# Tuning a minibinder against a Runella alpha/beta hydrolase

The target is an alpha/beta hydrolase from Runella sp.

Target sequence: MIVNHNFHISQLGRDRKVRVYLPPSYHRKERKYPVIYMHDGQNLFDTQSAYGRPWYVDKIIDKMPAKRQVVVVGIDNGEMERLKEYSAFSRENHVAEGSAYLKFITENLKPFIDQNYRTHTTPEHTWMVGSSMGGLITHYAGMNYPDVFGKVGIFSPSIWFNPEITYYEPPKPLTNNSFYVVGSRTESRAMEGDLKNVYWSFKKSAVPDTNLRVIVRDKGRHNEAFWAREFKKLMLEWTK

Starting binder: MKTTWTKDQVKDFLKEGLFIGKKPMVIQFIEFMKDQKLDDDLKKLISKFEKKVENSEDSELRKLLEDVDKE

Predicted complex (target, then binder):
């Protein structure tokens, strides 16, 4: 079931649609659920809003055993503002708004979700997943908010846009956080090298080997079909 | 040159725009790249894809991802 909410993001001065996916077991059981925050909310679910093939996150989770089901909070992208909102660092003639976007999520959206839905509120049960520029901002979130997002999934990240992220030192060591990072050799010539740099950046940030998955697939395109397959794999690991 | 773009970076940027699959957003990405410091070969690449985008419907934009990969 998808429940829609509209927020005013005071940090950005913009309105935003947020889509809350509730799994099939939500109305049948009195348990609390882990929560995944995901970007590009328009393209996550089997809905009319998809601007191509969606991830089908709802269908993937619907088919999982009840004990593996989670709540998903899909945040619609800002369309013409998407590039700014998902940028970690400013570039010449481009102002990054990623810090303001993440403040909205951590200070306004998460408190609202935890107050209004049956969620586990600890970092261990609060996750973020994103692809492309959404992967870039997810990477930045994992580095800056380790006390909020205990697990992050970084799919085909746009490292090329803000390569500084691989030199960025987080405010505190990432000793209790998990990172699932994936891309393919076939989606971009730079991806393998970029993911190698991401691996070493997280190692320098004190991420334990047991918490760090950096995967370069031999095949996969820069598209939702690849990311849906990786999302299934990530879910199997995180919901064991 | 701190803001110099490589060919691979320009291609990845074009793919980010084309992935969205909405013509006005892709044009915004192209206009962003035209403001960047690019060598002549990269300027020609951007101009080539600007023309391809102008001649495409929204539903055709994702097909151009393969054309970017060929460059």
């Amino acid at each position: 079931m998808i429940v829609n909410h509209n927020f005013h993001i005071s940090q950005l001065g913009r309105d935003r649609k947020v889509r809350v996916y509730l799994p099939p077991s939500y109305h049948r059981k009195e348990r609390k659920y882990p929560v995944i925050y995901m970007h590009d909310g328009q393209n996550l679910f089997d809905t009319q809003s998809a601007y191509g093939r969606p991830w089908y996150v709802d269908k993937i989770i619907d088919k999982m055993p009840a004990k593996r089901q989670v709540v998903v909070v899909g945040i619609d992208n800002g369309e013409m503002e998407r590039l700014k909102e998902y940028s970690a660092f400013s570039r010449e003639n481009h102002v990054a708004e990623g810090s303001a976007y993440l403040k909205f999520i951590t200070e306004n959206l998460k408190p609202f979700i935890d107050q209004n839905y049956r969620t586990h509120t600890t970092p261990e049960h609060t996750w973020m997943v994103g692809s492309s520029m959404g992967g870039l901002i997810t990477h930045y979130a994992g580095m800056n908010y380790p006390d909020v997002f205990g697990k992050v999934g970084i799919f085909s990240p746009s490292i090329w846009f803000n390569p500084e992220i691989t030199y960025y030192e987080p405010p505190k060591p990432l000793t209790n956080n998990s990172f699932y990072v994936v891309g393919s050799r076939t989606e971009s010539r730079a991806m393998e090298g970029d993911l190698k740099n991401v691996y070493w950046s997280f190692k320098k940030s004190a991420v334990p080997d047991t918490n760090l998955r950096v995967i370069v697939r031999d095949k996969g395109r820069h598209n939702e079909a690849f990311w849906a397959r990786e999302f299934k794999k990530l879910m199997l690991e995180w919901t064991k | 040159m701190k803001t110099t773009w490589t060919k691979d970076q320009v291609k990845d940027f074009l793919k980010e725009g084309l992935f969205i699959g909405k013509k006005p957003m892709v044009i915004q990405f192209i206009e962003f790249m035209k403001d960047q410091k690019l060598d002549d070969d990269l300027k020609k690449l951007i101009s080539k894809f600007e023309k391809k985008v102008e001649n495409s419907e929204d539903s055709e934009l994702r097909k151009l991802l393969e054309d970017v990969d060929k460059e």

All structures and binding changes here are computed predictions, and none has been confirmed by measurement.

## Design 1: I20→L

The binder's I20, in helix 1, rests against the target's R82. I wonder, how does I20→L affect recognition of the target?

Prediction: Recognition improves.

Leucine keeps that contact and also reaches the target's Y51. It branches farther from the backbone than isoleucine, which probably helps it meet both neighbours. This design becomes the template, the base for further swaps.

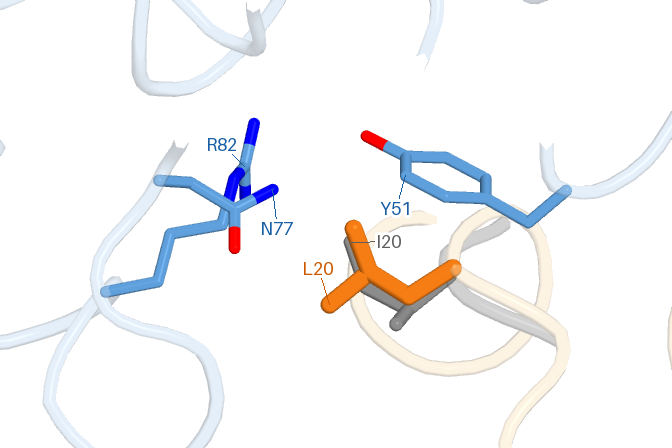
I20→L near the target's Y51 and R82, with the old side chain gray, the new one orange and target residues blue. Throughout, dashed lines are the polar contacts of just the one model drawn; the text counts only contacts that most of the models share.

## Design 2: K15→N and F32→Y

The binder's K15, in helix 1, hydrogen-bonds to the backbone of the target's E187. In helix 2, F32 lies against the target's H94 and F161. Does a variant with K15→N and F32→Y bind more or less avidly than the template?

Prediction: Less avidly.

No reliable bound arrangement emerges, so contacts cannot explain the result. Asparagine's shorter reach or tyrosine's added hydroxyl could be responsible. The template stays.

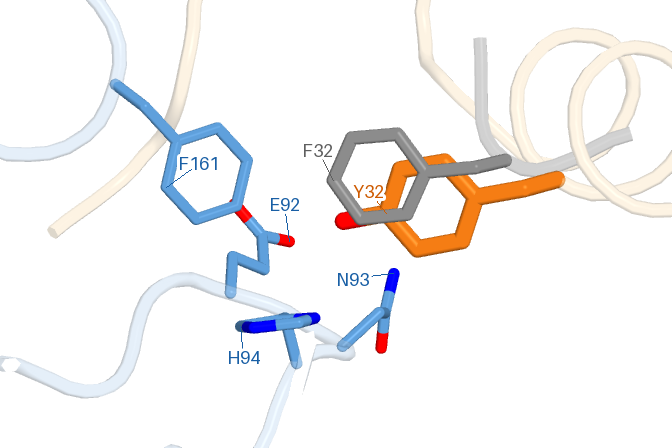
F32→Y beside the target's N93, H94 and F161.

## Design 3: F19→L and P24→K

In helix 1, the binder's F19 contacts the target's S132 and W227, while P24 in helix 2 only grazes the target's M80. Is the binder improved by F19→L and P24→K?

Prediction: It appears not; binding is about the same.

Leucine contacts the target's H222 and W227, and lysine settles against M80. However, the binder's D12 loses its hydrogen bond to the target's S188, so gains and losses may cancel. Neither swap is kept.

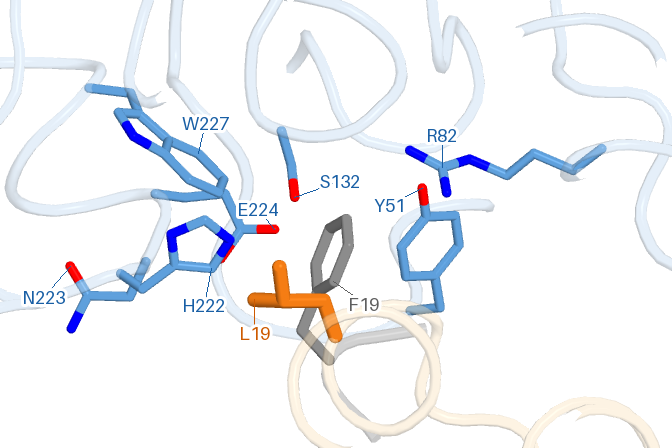
F19→L among the target's S132, H222 and W227.

## Design 4: P24→K and F29→Y

In the binder's helix 2, P24 skims the target's M80 and F29 leans on its L83. What do P24→K and F29→Y do to affinity?

Prediction: They raise it.

Tyrosine keeps the L83 contact and adds a hydrogen bond to the target's R82. Lysine again meets M80, and the binder's F32 now reaches L83 too. Adding a polar bond while retaining the ring plausibly helps, though neither swap is tested alone. Both enter the template.

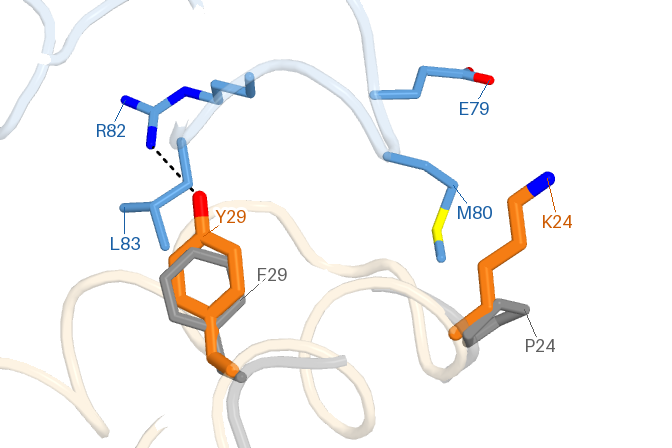
F29→Y and P24→K near the target's M80, R82 and L83.

## Design 5: F13→Y and Q28→D

The binder's F13, in helix 1, sits against the target's L83, W160 and F161. Q28, in helix 2, touches the target's M80 and hydrogen-bonds to its backbone. Do F13→Y and Q28→D cost us any binding?

Prediction: Yes, a great deal is lost.

Tyrosine loses F161, and the shorter aspartate hardly reaches M80. The binder's D12, M25 and F32 also lose contacts. A hydroxyl may suit this hydrophobic patch poorly, but the missing backbone bond could matter as much. The template stays.

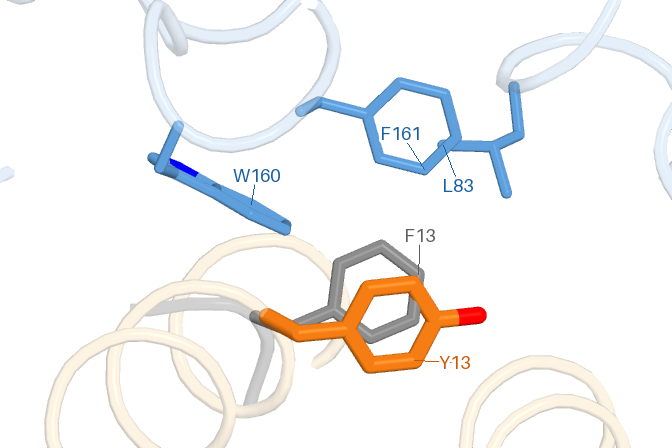
F13→Y against the target's L83, W160 and F161.

## Design 6: F13→P and E16→D

The binder's F13 occupies that same hydrophobic patch. Nearby in helix 1, E16 forms a salt bridge with the target's R82 and hydrogen bonds with S132, S158 and the M133 backbone. How do F13→P and E16→D affect recognition?

Prediction: Recognition looks essentially the same.

Proline touches only the target's W160. Aspartate gives up the salt bridge but hydrogen-bonds to the target's S132, S158, W160 and H222. The binder's Y29 reaches W160 and its D8 pairs with the target's R189, perhaps compensating for the missing ring. Neither swap is kept.

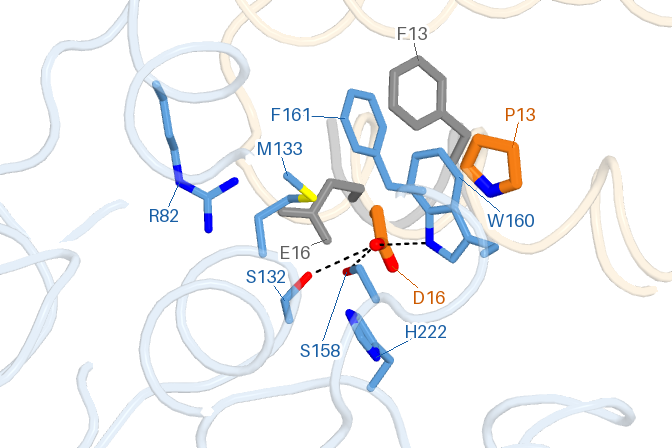
E16→D and F13→P near the target's S132, S158, W160 and H222.

## Design 7: K2→E and E16→D

The binder's K2, in the opening loop, brushes the target's E92, while E16 bonds to the target's R82, S132, M133 and S158. With K2→E and E16→D, is binding more or less avid?

Prediction: About equally avid.

E2 finds no lasting partner. D16 retains the R82 salt bridge and S132 hydrogen bond, suggesting that this site accepts either length of acidic side chain. The template stays.

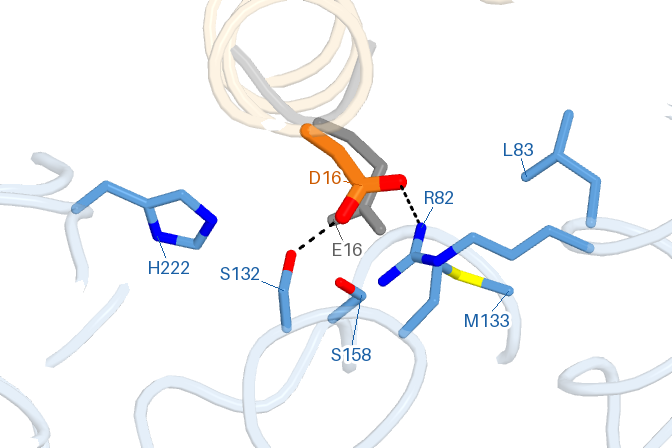
E16→D beside the target's R82, S132 and M133.

## Design 8: F19→L

The binder's F19 still lies against the target's S132 and W227. Is the template improved by F19→L alone?

Prediction: It appears so.

Leucine contacts the target's H222, N223 and W227, and the binder's R62 gains a contact with the target's G52. A compact aliphatic group may fit here better than a rigid ring. Design 3 showed no predicted gain, but it had a second swap and a different template. L19 is carried forward.

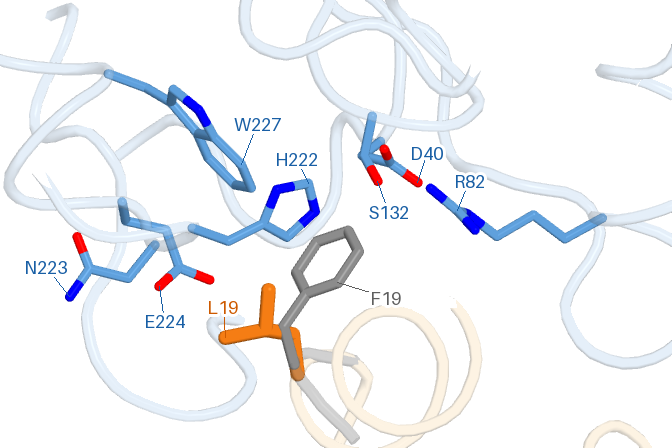
F19→L near the target's H222, N223 and W227.

## Design 9: F13→G and M33→F

The binder's F13 touches the target's L83, W160 and F161, whereas M33, in helix 2, has no consistent target contact. What do F13→G and M33→F do to affinity?

Prediction: They raise it.

Glycine scarcely meets the target's W160, but the new F33 rests on it. The binder's Q28 shifts its backbone bonding from the target's M80 to E79 and L83. Removing one ring may make room for another from the neighbouring helix, although the two effects cannot be separated. Both swaps join the template.

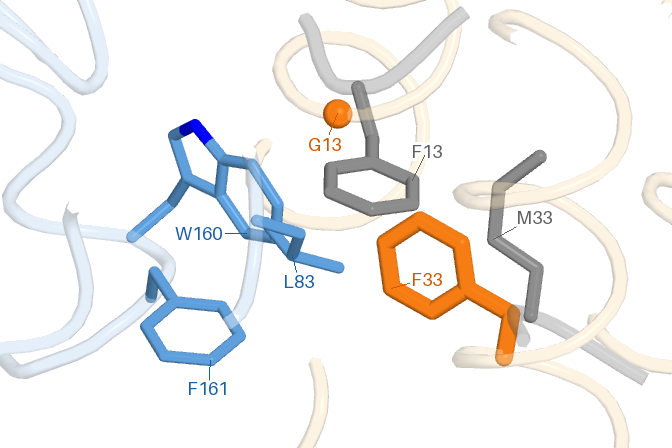
F13→G and M33→F around the target's L83, W160 and F161.

## Design 10: L20→R and F32→V

The binder's L20 contacts the target's Y51 and R82, and F32 contacts the target's L83, H94 and F161. Is there a binding cost to L20→R and F32→V?

Prediction: Yes, binding weakens.

Valine keeps all of phenylalanine's partners. Arginine forms a salt bridge with the target's D40 and a hydrogen bond with Y51, but brings positive charge close to R82. That repulsion, along with contacts lost by the binder's E16 and L19, may outweigh the new bonds. The template stays.

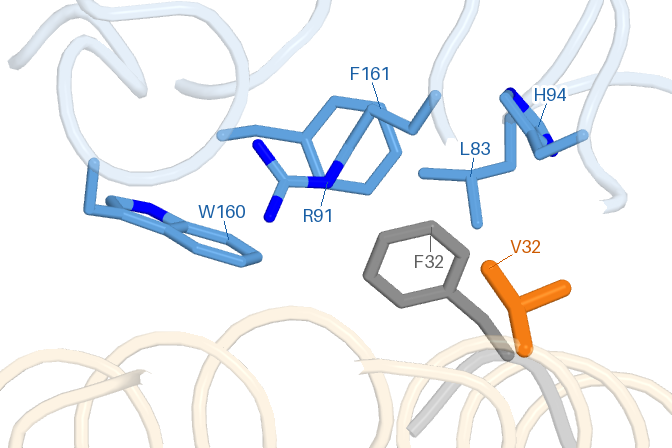
F32→V near the target's L83, H94 and F161.

## Design 11: Q36→F

The binder's Q36, in the loop after helix 2, hydrogen-bonds to the backbone of the target's E92. What happens to recognition with Q36→F?

Prediction: It looks essentially unchanged.

The ring cannot make that bond and only skims the target's R91 and E92. The binder's E16 also loses its salt bridge, while Q28 regains its bond to the target's M80. Position 36 seems peripheral, and the swap is dropped.

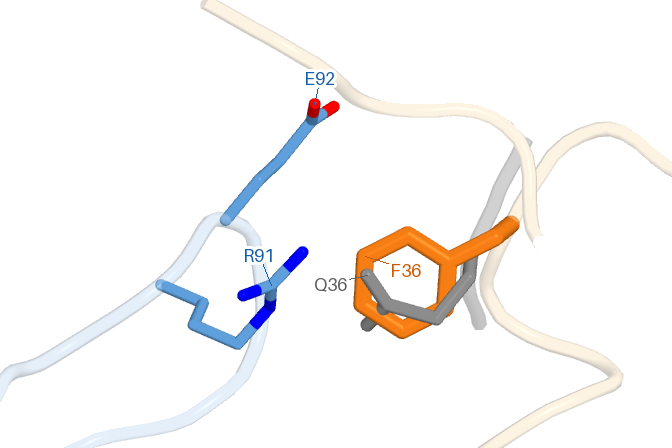
Q36→F beside the target's R91 and E92.

## Design 12: Q9→W and D12→E

In helix 1, the binder's Q9 and D12 both touch the target's W160, and D12 hydrogen-bonds to its S188. Do Q9→W and D12→E make binding more or less avid?

Prediction: Neither; it is about as avid.

Tryptophan spreads over the target's W160 and P163 and hydrogen-bonds to D194. Glutamate keeps the S188 bond but approaches the like-charged D194. Repulsion and contacts lost by the binder's Q28 may offset the extra packing. The template stays.

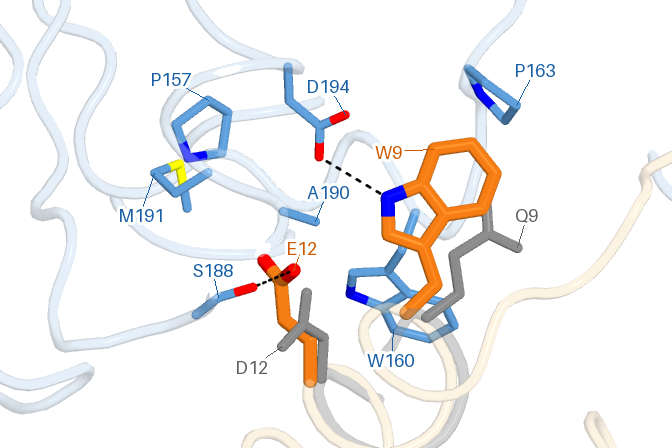
D12→E and Q9→W near the target's W160, P163, S188 and D194.

## Design 13: F33→Y and R62→K

The binder's F33 rests on the target's W160, and R62, in helix 4, forms a salt bridge with the target's E224. Is the binder improved by F33→Y and R62→K?

Prediction: It appears not; binding worsens sharply.

Tyrosine still meets W160, but lysine holds no stable contact. In helix 1, the binder's D12, K15 and E16 each lose a polar interaction. Arginine's longer, broader tip may be needed to reach E224, or the new hydroxyl may disturb the fit. Neither swap is kept.

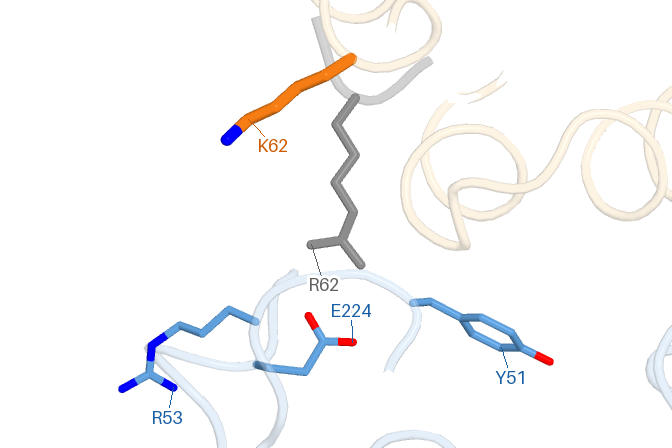
R62→K near the target's Y51, R53 and E224.

## Design 14: L19→F and Q36→M

The binder's L19 nestles against the target's H222, N223, E224 and W227, while Q36 bonds to the backbone of the target's E92. What do L19→F and Q36→M do to affinity?

Prediction: They lower it.

Phenylalanine retains only H222, and methionine touches E92 without bonding to it. The binder's E16 and D35 also lose polar contacts. Since design 8 favors leucine and design 11 tolerates losing the E92 bond, the restored ring is the likelier cause. The template stays.

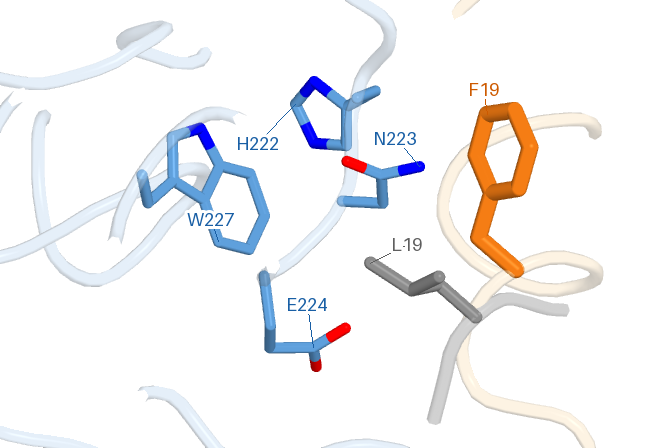
L19→F among the target's H222, N223, E224 and W227.

## Design 15: Q9→D and F32→V

The binder's Q9 touches the target's W160, and F32 lies against the target's L83, H94 and F161. Do Q9→D and F32→V cost us anything in binding?

Prediction: No, the design gains binding.

Aspartate still touches W160, while valine keeps only F161. The binder's K2 now hydrogen-bonds to the W160 backbone and contacts the target's P163. E16 gains a W160 contact but loses its salt bridge. The smaller side chains may let the binder settle differently, though the contacts offer no clear explanation. Both swaps enter the template.

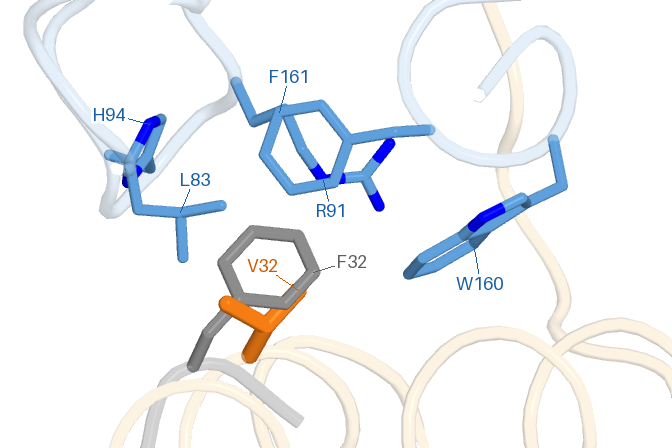
F32→V beside the target's H94, W160 and F161.

## Design 16: K24→E

The binder's K24 lies along the target's M80. How does reversing its charge with K24→E affect recognition?

Prediction: Recognition looks essentially the same.

Glutamate touches M80 too, suggesting that this contact relies on the side chain's carbon stem more than on its charge. The template keeps lysine.

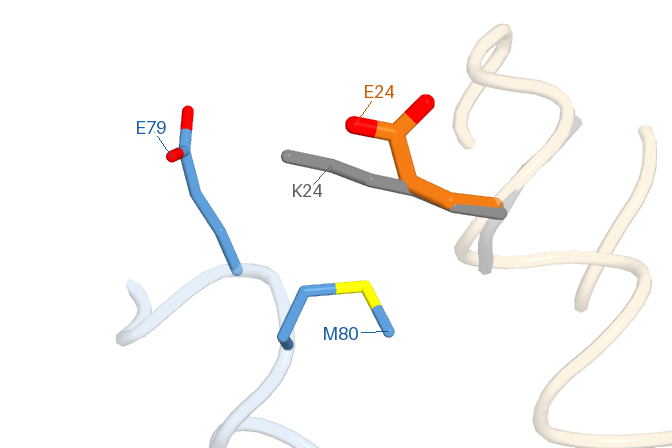
K24→E near the target's E79 and M80.

## Design 17: E16→L

The binder's E16 hydrogen-bonds to the target's S132, S158 and W160 and rests against H222. Does the E16→L variant bind more or less avidly than the template?

Prediction: Far less avidly.

The model yields no trustworthy placement for the binder. Leucine's side chain cannot hydrogen-bond, so it probably leaves this polar site unsatisfied, whereas aspartate, tolerated earlier, keeps the carboxylate. The template retains E16.

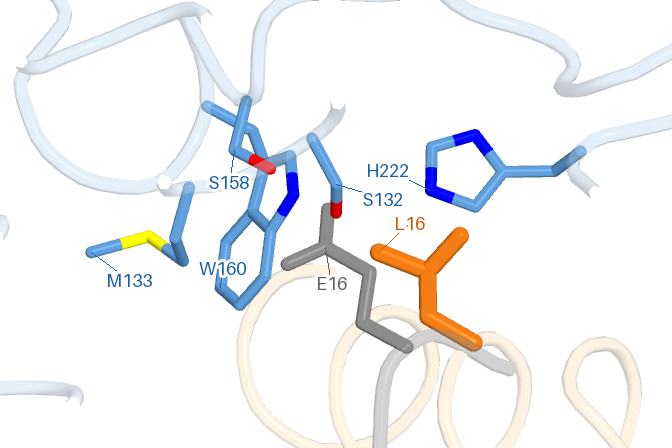
E16→L near the target's S132, S158, W160 and H222.

## What this target wants

Design 15 is the best overall, with a confidently modelled interface and much stronger predicted binding than the start. It carries Q9→D, F13→G, F19→L, I20→L, P24→K, F29→Y, F32→V and M33→F.

Final binder: MKTTWTKDDVKDGLKEGLLLGKKKMVIQYIEVFKDQKLDDDLKKLISKFEKKVENSEDSELRKLLEDVDKE

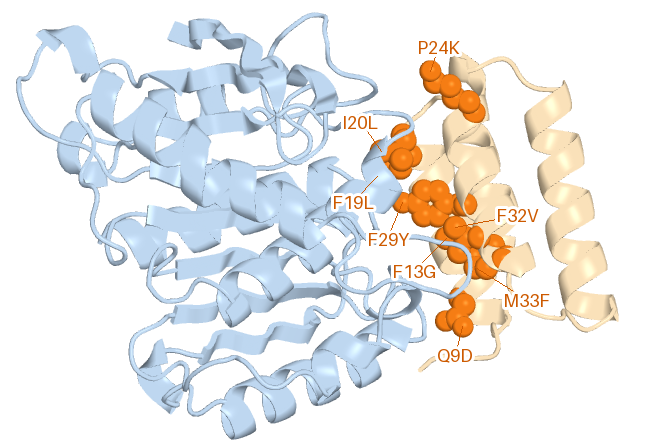
The whole final complex, with the target pale blue, the binder pale orange and side chains that differ from the start as orange spheres.

The predictions favor an acidic side chain at binder position 16, hydrogen-bonded to the target's S132 and S158. Its salt bridge with the target's R82 appears dispensable. They also favor leucine at binder position 19, against the target's H222 and W227, and at 20, against Y51 and R82. Each leucine gives a predicted gain as a single swap.

The target's W160 is a hub, touched by the binder's W5, D9, D12, E16, Y29 and F33. Here the predictions favor phenylalanine at 33 together with glycine at 13, and tyrosine at 29, which also bonds to the target's R82. Valine at 32 is favored alongside D9, but not alongside R20. The binder's K15, Q28 and R62 seem worth keeping for their polar contacts, though the evidence comes only from paired swaps. Binder positions 24 and 36 look tolerant.

Above all, the predictions argue against replacing the binder's acid at 16 with leucine. They also disfavor a ring at 19 and, less certainly, positive charge at 20 or tyrosine at 13, 32 or 33.